User: The target is the Lar family restriction alleviation protein from Morganellaceae.

Target sequence: MMNELKKCPLCNNDLLDEKSAAPNFKYIRCPRCGMAGAYGLSSEQAIHFWNTLPREDCAARNRRANSEN

Starting minibinder: SEQKTNARSLVDTFSELAAKGESDEAFDAVRDILKGYARLFGVDSDEARKLLAQIDKAAKERDEEAFISAADKLVDIIVDAMS

This is the structural model for those sequences.
Amino acid sequence: MMNELKKCPLCNNDLLDEKSAAPNFKYIRCPRCGMAGAYGLSSEQAIHFWNTLPREDCAARNRRANSEN
Amino acid sequence: SEQKTNARSLVDTFSELAAKGESDEAFDAVRDILKGYARLFGVDSDEARKLLAQIDKAAKERDEEAFISAADKLVDIIVDAMS
């Protein structure tokens, strides 16, 4: 079972911090843009919720970029 | 939804820490997480901005009651935006 963190959902940074505010309060933070989120009671749970945050795929990102032109 | 339940539990987890006198590091964590949720789910109303300002002030002052009250309201707005 892999503990790989997905990239930051806001800025796509791949170097993320695993933080602890308390023994049962773990969360992920992106040091580049300051996005913190999806906490858990354990590091595994925090990673799970971080990885399930919504992210645009490449096709959706391209459609958005085109409409903004 | 799993993300909605987790988001709602954030304030409950903070309240449990506060009841034990262990909330000092949790203020900044919860504030930053709520800001991240608001950014990610496009929550940018006047009400949400006021709540974030109240959360930031309460965190700096370590005012647990004010923090929980404002955070609870903001979580409700965020969960609605997750729909």

Advisor: Every structure and outcome here is predicted, and none comes from measurement.

User: Is the Q3H variant predicted to bind less well than the starting design?

Advisor: No, better binding is predicted, and this design becomes the parent. In the binder's first helix, Q3 hydrogen-bonds to target T52 and the backbone of F49. H3 keeps both bonds and also rests against target F49 and L53, so the ring probably helps by adding packing while remaining polar.

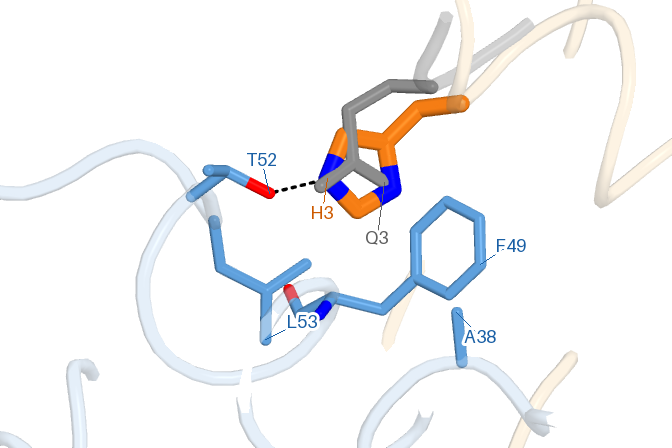
Q3H is shown near target F49, T52 and L53, with the old side chain gray, the new one orange and target residues blue. Only one of the repeated predictions is pictured each time, with dashes for its possible hydrogen bonds; the text goes by what most predictions agree on, which may be fewer bonds.

User: Is E2L with N6D an upgrade?

Advisor: No, a predicted downgrade, so the parent stays. The first helix loses two hydrogen bonds, from E2 to target H48 and from N6 to the backbone of target Y39. Both replacements still touch target F49. The lost bonds may explain the decline, but the two edits' effects cannot be separated.

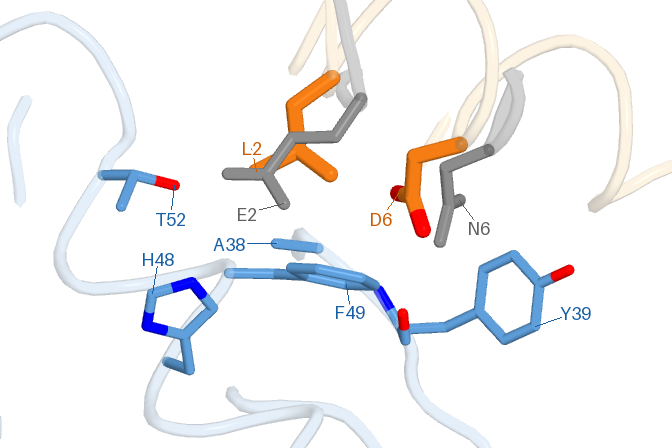
E2L and N6D are shown with target Y39, H48 and F49.

User: Does N6S with T13V render the binder less effective?

Advisor: No, it is predicted to be more effective, and both edits carry forward. S6 keeps contact with target F49 but lets go of Y39. V13, also in the first helix, lies against target F25 and Y39 without threonine's hydrogen bond. A nonpolar side chain may suit those rings better, although neither edit is tested alone.

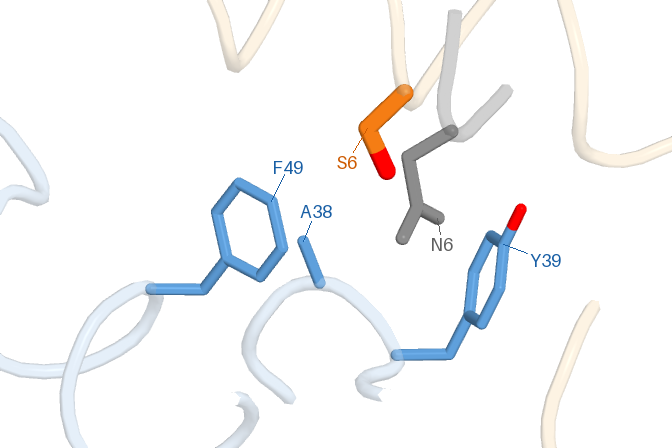
N6S is shown beside target A38, Y39 and F49.

User: Summarise the binding consequence of E25M with D32L.

Advisor: Reduced binding is predicted, and neither edit is kept. In the second helix, M25 meets target A21 just as E25 does. D32, however, forms a salt bridge with target R29, which L32 only grazes. Losing that charge pair is the likelier cost.

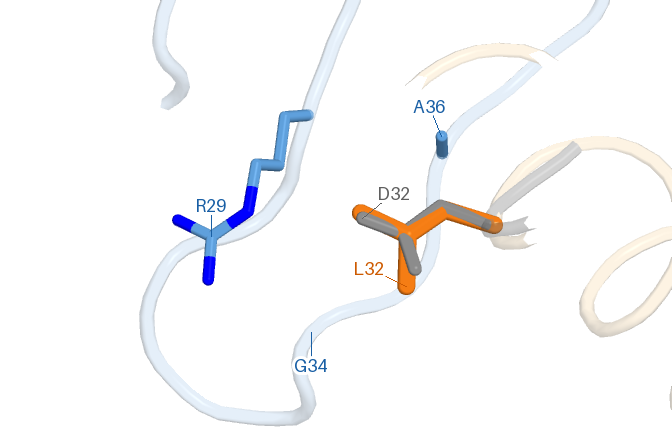
D32L is shown with target R29, G34 and A36.

User: Is H3N with E16D expected to bind less well than the parent?

Advisor: Yes, much weaker binding is expected. The smaller N3 loses histidine's hydrogen bonds to target F49 and T52, along with its close packing on F49 and L53. Binder position 16 makes no lasting target contact in either form, so suspicion falls mainly on H3N, though aspartate could also destabilise the helix.

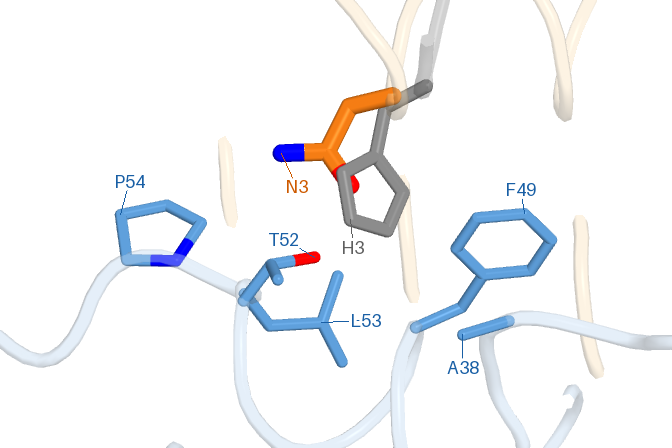
H3N is shown near target F49, T52, L53 and P54.

User: Is E2Q with R39F an upgrade?

Advisor: No, it is modelled as a downgrade. Q2 still hydrogen-bonds to target H48 but no longer packs against it. In the second helix, F39 keeps arginine's contact with target L10 but cannot donate its hydrogen bond to the backbone of target C33. Either loss could matter.

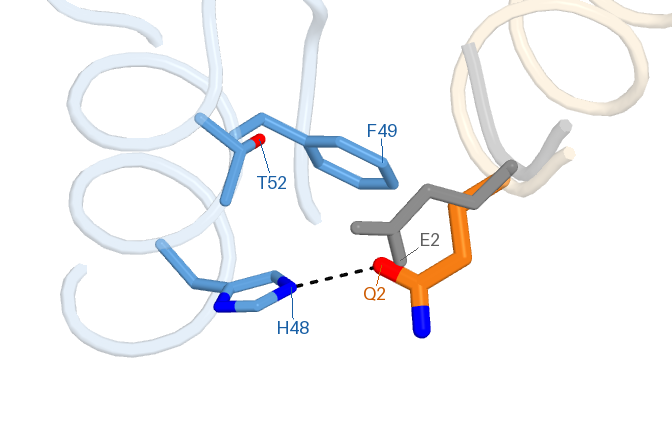
E2Q is shown with target H48, F49 and T52.

User: Does H3Y make the binder less effective?

Advisor: Yes, less effective in the prediction, so H3 stays. Y3 lies against target T52, L53 and P54, giving up the packing on F49 and both of histidine's hydrogen bonds. An aromatic ring alone seems insufficient here, and histidine's size and polar atoms probably fit the site better.

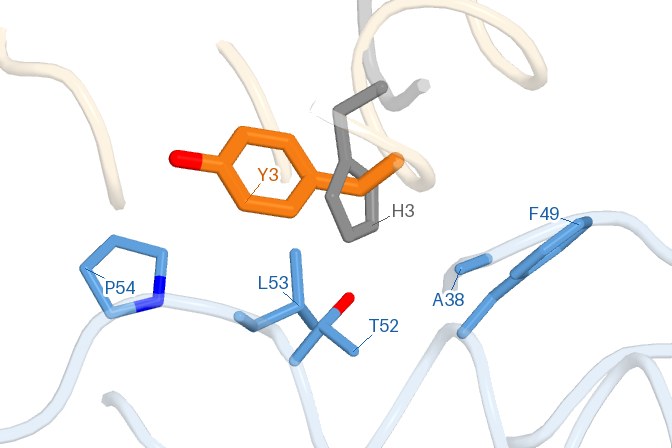
H3Y is shown among target F49, T52, L53 and P54.

User: Summarise what Y37H does to binding.

Advisor: Enhanced binding is predicted, making this the new parent. In the second helix, Y37 only brushes target A38 and L53, whereas H37 hydrogen-bonds to the backbone of target A36 and sits against G37. The smaller ring may fit more closely along this exposed backbone. The gain comes even though binder H3 loses its bond to target F49.

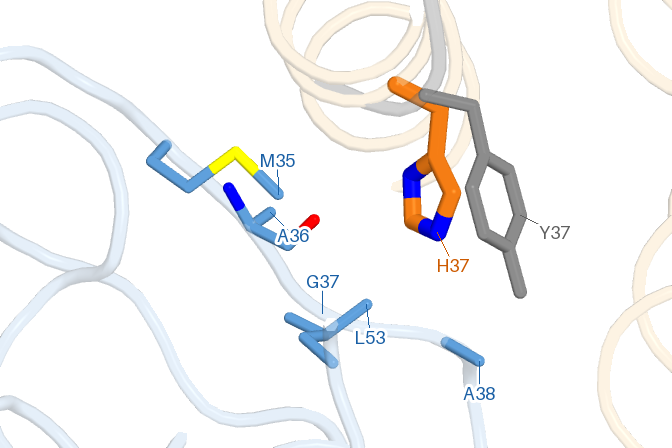
Y37H is shown with target A36, G37, A38 and L53.

User: Is weaker binding predicted for E2W with H3I?

Advisor: Yes, far weaker binding is predicted. W2 leaves target H48 and spreads over A38, F49, T52 and L53, while I3 scarcely reaches the target. The hydrogen bonds to target H48 and T52 both disappear, and the added hydrophobic bulk apparently cannot make up for them.

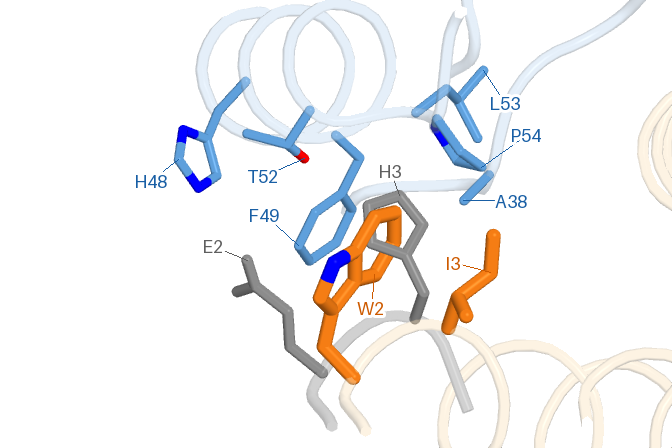
E2W and H3I are shown near target H48, F49, T52 and L53.

User: Is E2Q with L40V an upgrade?

Advisor: No, a large predicted downgrade. In the second helix, L40 fills a hydrophobic patch of target P9, L10, M35, L53 and P54, and the shorter V40 misses L53. Binder R39 also loses its bond to target C33, and Q2 again loses packing on target H48. The drop exceeds that of the earlier E2Q design, which points to L40V without isolating it.

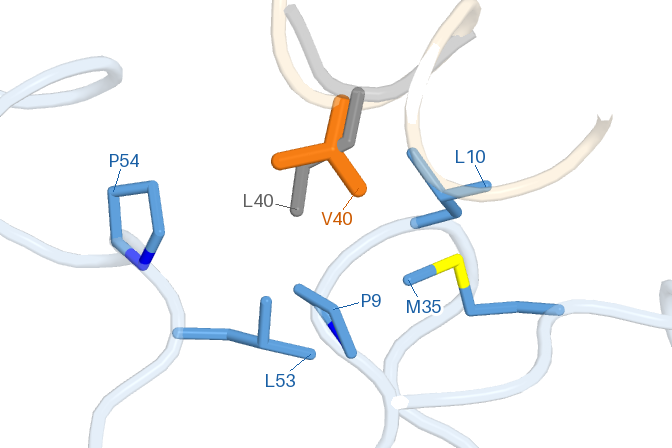
L40V is shown with target P9, L10, M35, L53 and P54.

User: Does F41Y render the binder less effective?

Advisor: No, it is predicted to be about equally effective, and the parent keeps F41. Either ring at this second-helix position rests on target P54, and the added hydroxyl finds no partner on the target.

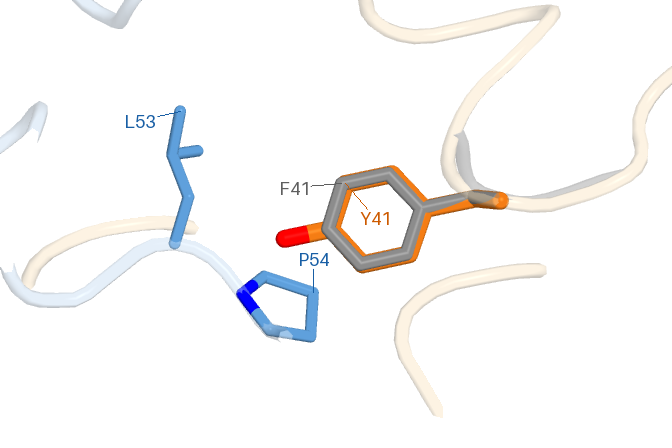
F41Y is shown beside target L53 and P54.

User: Summarise the binding consequence of L10R with L17I.

Advisor: Greatly reduced binding is predicted. Binder L10 lies against target F25 and Y39, but R10 sits by A38 and F49 instead. Binder position 17 moves from target A22 to F25, and E2 loses its hold on target H48 and F49. This suggests that the first helix shifts, perhaps because a charge is poorly accommodated on the aromatic patch.

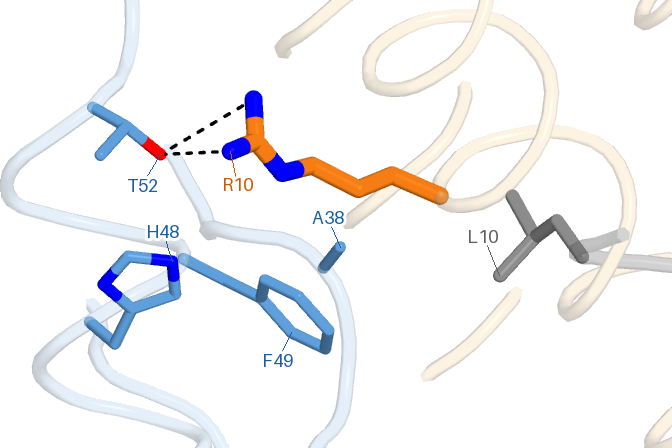
L10R is shown near target A38 and F49, with the old binder laid onto the new pose.

User: Is the A29V variant expected to bind less well than the parent?

Advisor: Yes, much weaker binding is expected. Both side chains reach from the second helix to target F25 and Y27, but with valine, binder L10 and V30 lose contact with F25, and L17 moves from target A22 to F25. The branched side chain probably crowds a spot where alanine lets its neighbours come close.

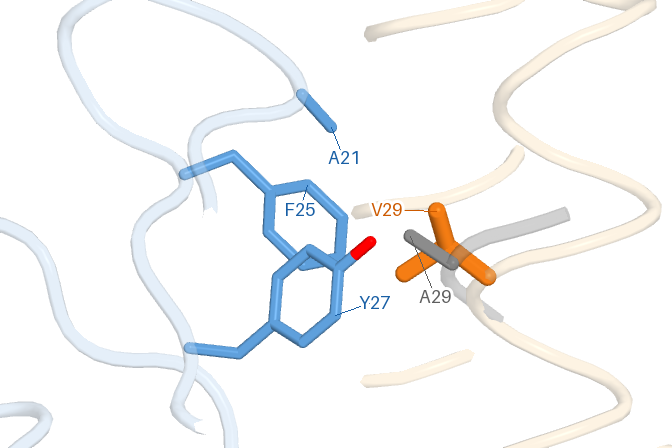
A29V is shown with target A21, F25 and Y27.

User: Is S9M with E25W an upgrade?

Advisor: No, a computed downgrade. In the first helix, M9 loses serine's hydrogen bond to target Y39. W25 extends beyond target A21 to A22 and F25, but binder L17 and V30 lose their contacts there, and the salt bridge from D32 to target R29 breaks. Tryptophan may be gaining its contacts at its neighbours' expense.

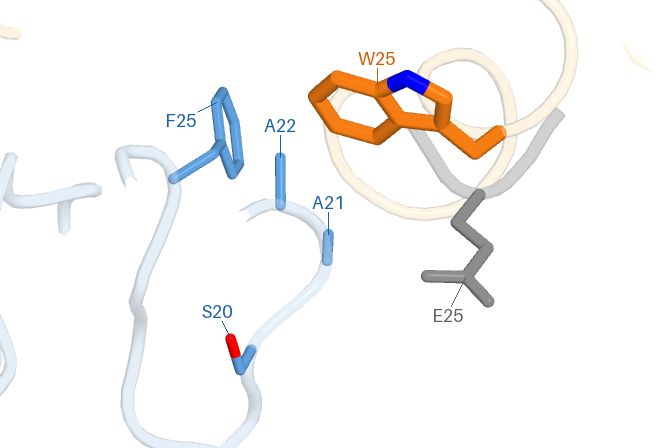
E25W is shown near target S20, A21, A22 and F25.

User: Does D32K with I33V make the binder less effective?

Advisor: Yes, it is predicted to be far less effective. K32 puts a positive charge beside target R29, replacing a salt bridge with likely repulsion. Next to it, V33 touches target A36 and G37 rather than the F25 and Y27 rings that I33 reaches. Both edits plausibly contribute.

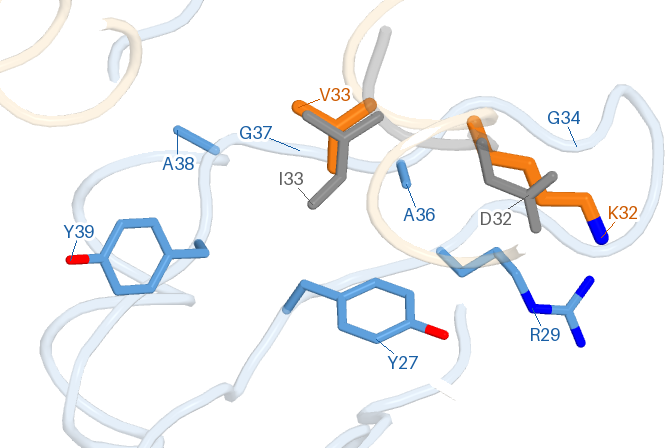
D32K and I33V are shown with target Y27, R29, A36 and G37.

User: Summarise what D12P with L74M does to binding.

Advisor: Enhanced binding is predicted, and both edits are kept. Neither position, in the first and fourth helices respectively, has a steady target contact before or after. Elsewhere, binder I33 gains contact with target Y39, S9 trades its hydrogen bond to Y39 for packing, and binder L10 leaves target F25. These changes do not explain the gain, particularly as proline usually strains a helix.

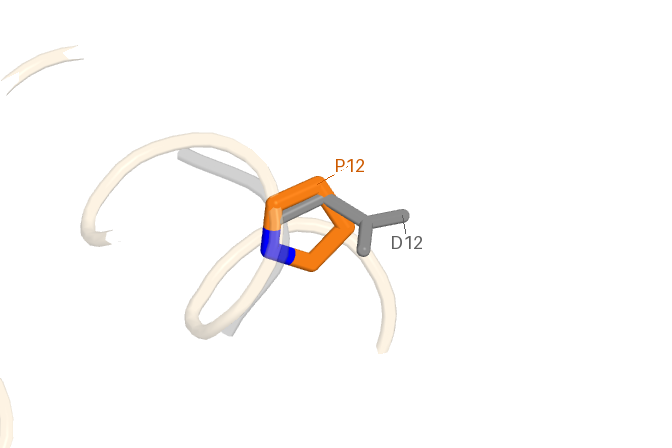
D12P is shown, with no target residue close enough to be drawn.

User: Is H3I with G36I predicted to bind less well than the parent?

Advisor: Yes, far weaker binding is predicted. I3 keeps contact with target F49 but loses L53 and the hydrogen bond to T52. In the second helix, I36 presses on target M35 and A36 where glycine hardly makes contact, while binder H37 loses target G37 and R39 loses its bond to target C33. Both crowding and the missing bond at position 3 may be responsible.

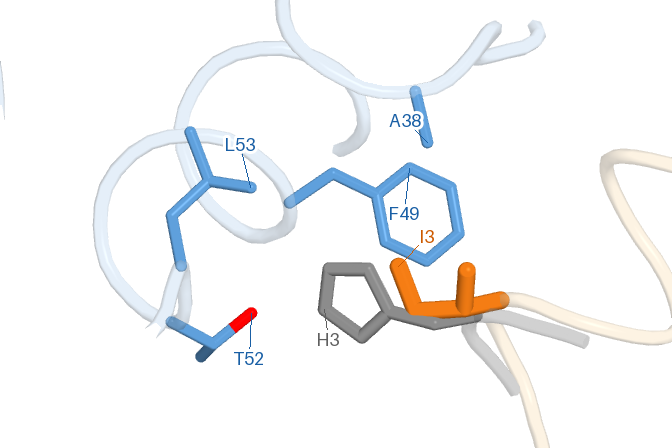
H3I is shown near target F49, T52 and L53.

User: Which design is best overall, and what does this target want from a binder?

Advisor: The best design carries Q3H, N6S, D12P, T13V, Y37H and L74M. It is predicted to bind far better than the start, with a confidently modelled interface.

Final sequence: SEHKTSARSLVPVFSELAAKGESDEAFDAVRDILKGHARLFGVDSDEARKLLAQIDKAAKERDEEAFISAADKMVDIIVDAMS

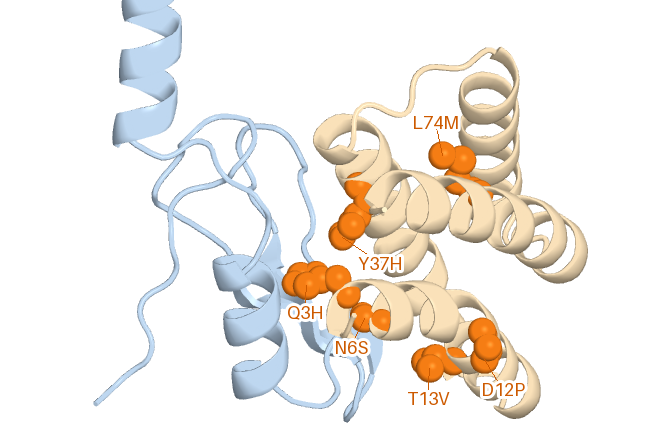
The whole final complex is shown with the target pale blue, the binder pale orange and side chains that differ from the start as orange spheres.

The predictions favor an interface carried by the binder's first two helices. Against target F25, Y27 and Y39, they favor nonpolar side chains at binder L10, V13, V30 and I33, with a small alanine at position 29. Binder L40 appears to need its full reach across the patch around target M35 and L53, while position 41 accepts phenylalanine or tyrosine against target P54.

Around this core, they favor well-placed polar groups. Single edits support histidine at position 3, which bonds to target T52 while packing on F49 and L53, and at position 37, beside target G37. Paired edits suggest keeping binder E2 by target H48, D32 opposite target R29, and R39 at the backbone of target C33. Binder S6, P12, V13 and M74 arrive in pairs, so their individual worth is unknown.

The predictions disfavor valine at position 29 and replacements at position 3 that lose the bond to target T52. Less certainly, they argue against positive charge at binder positions 10 and 32, shorter side chains at 33 and 40, and bulk at 2, 25 or 36 that displaces existing contacts.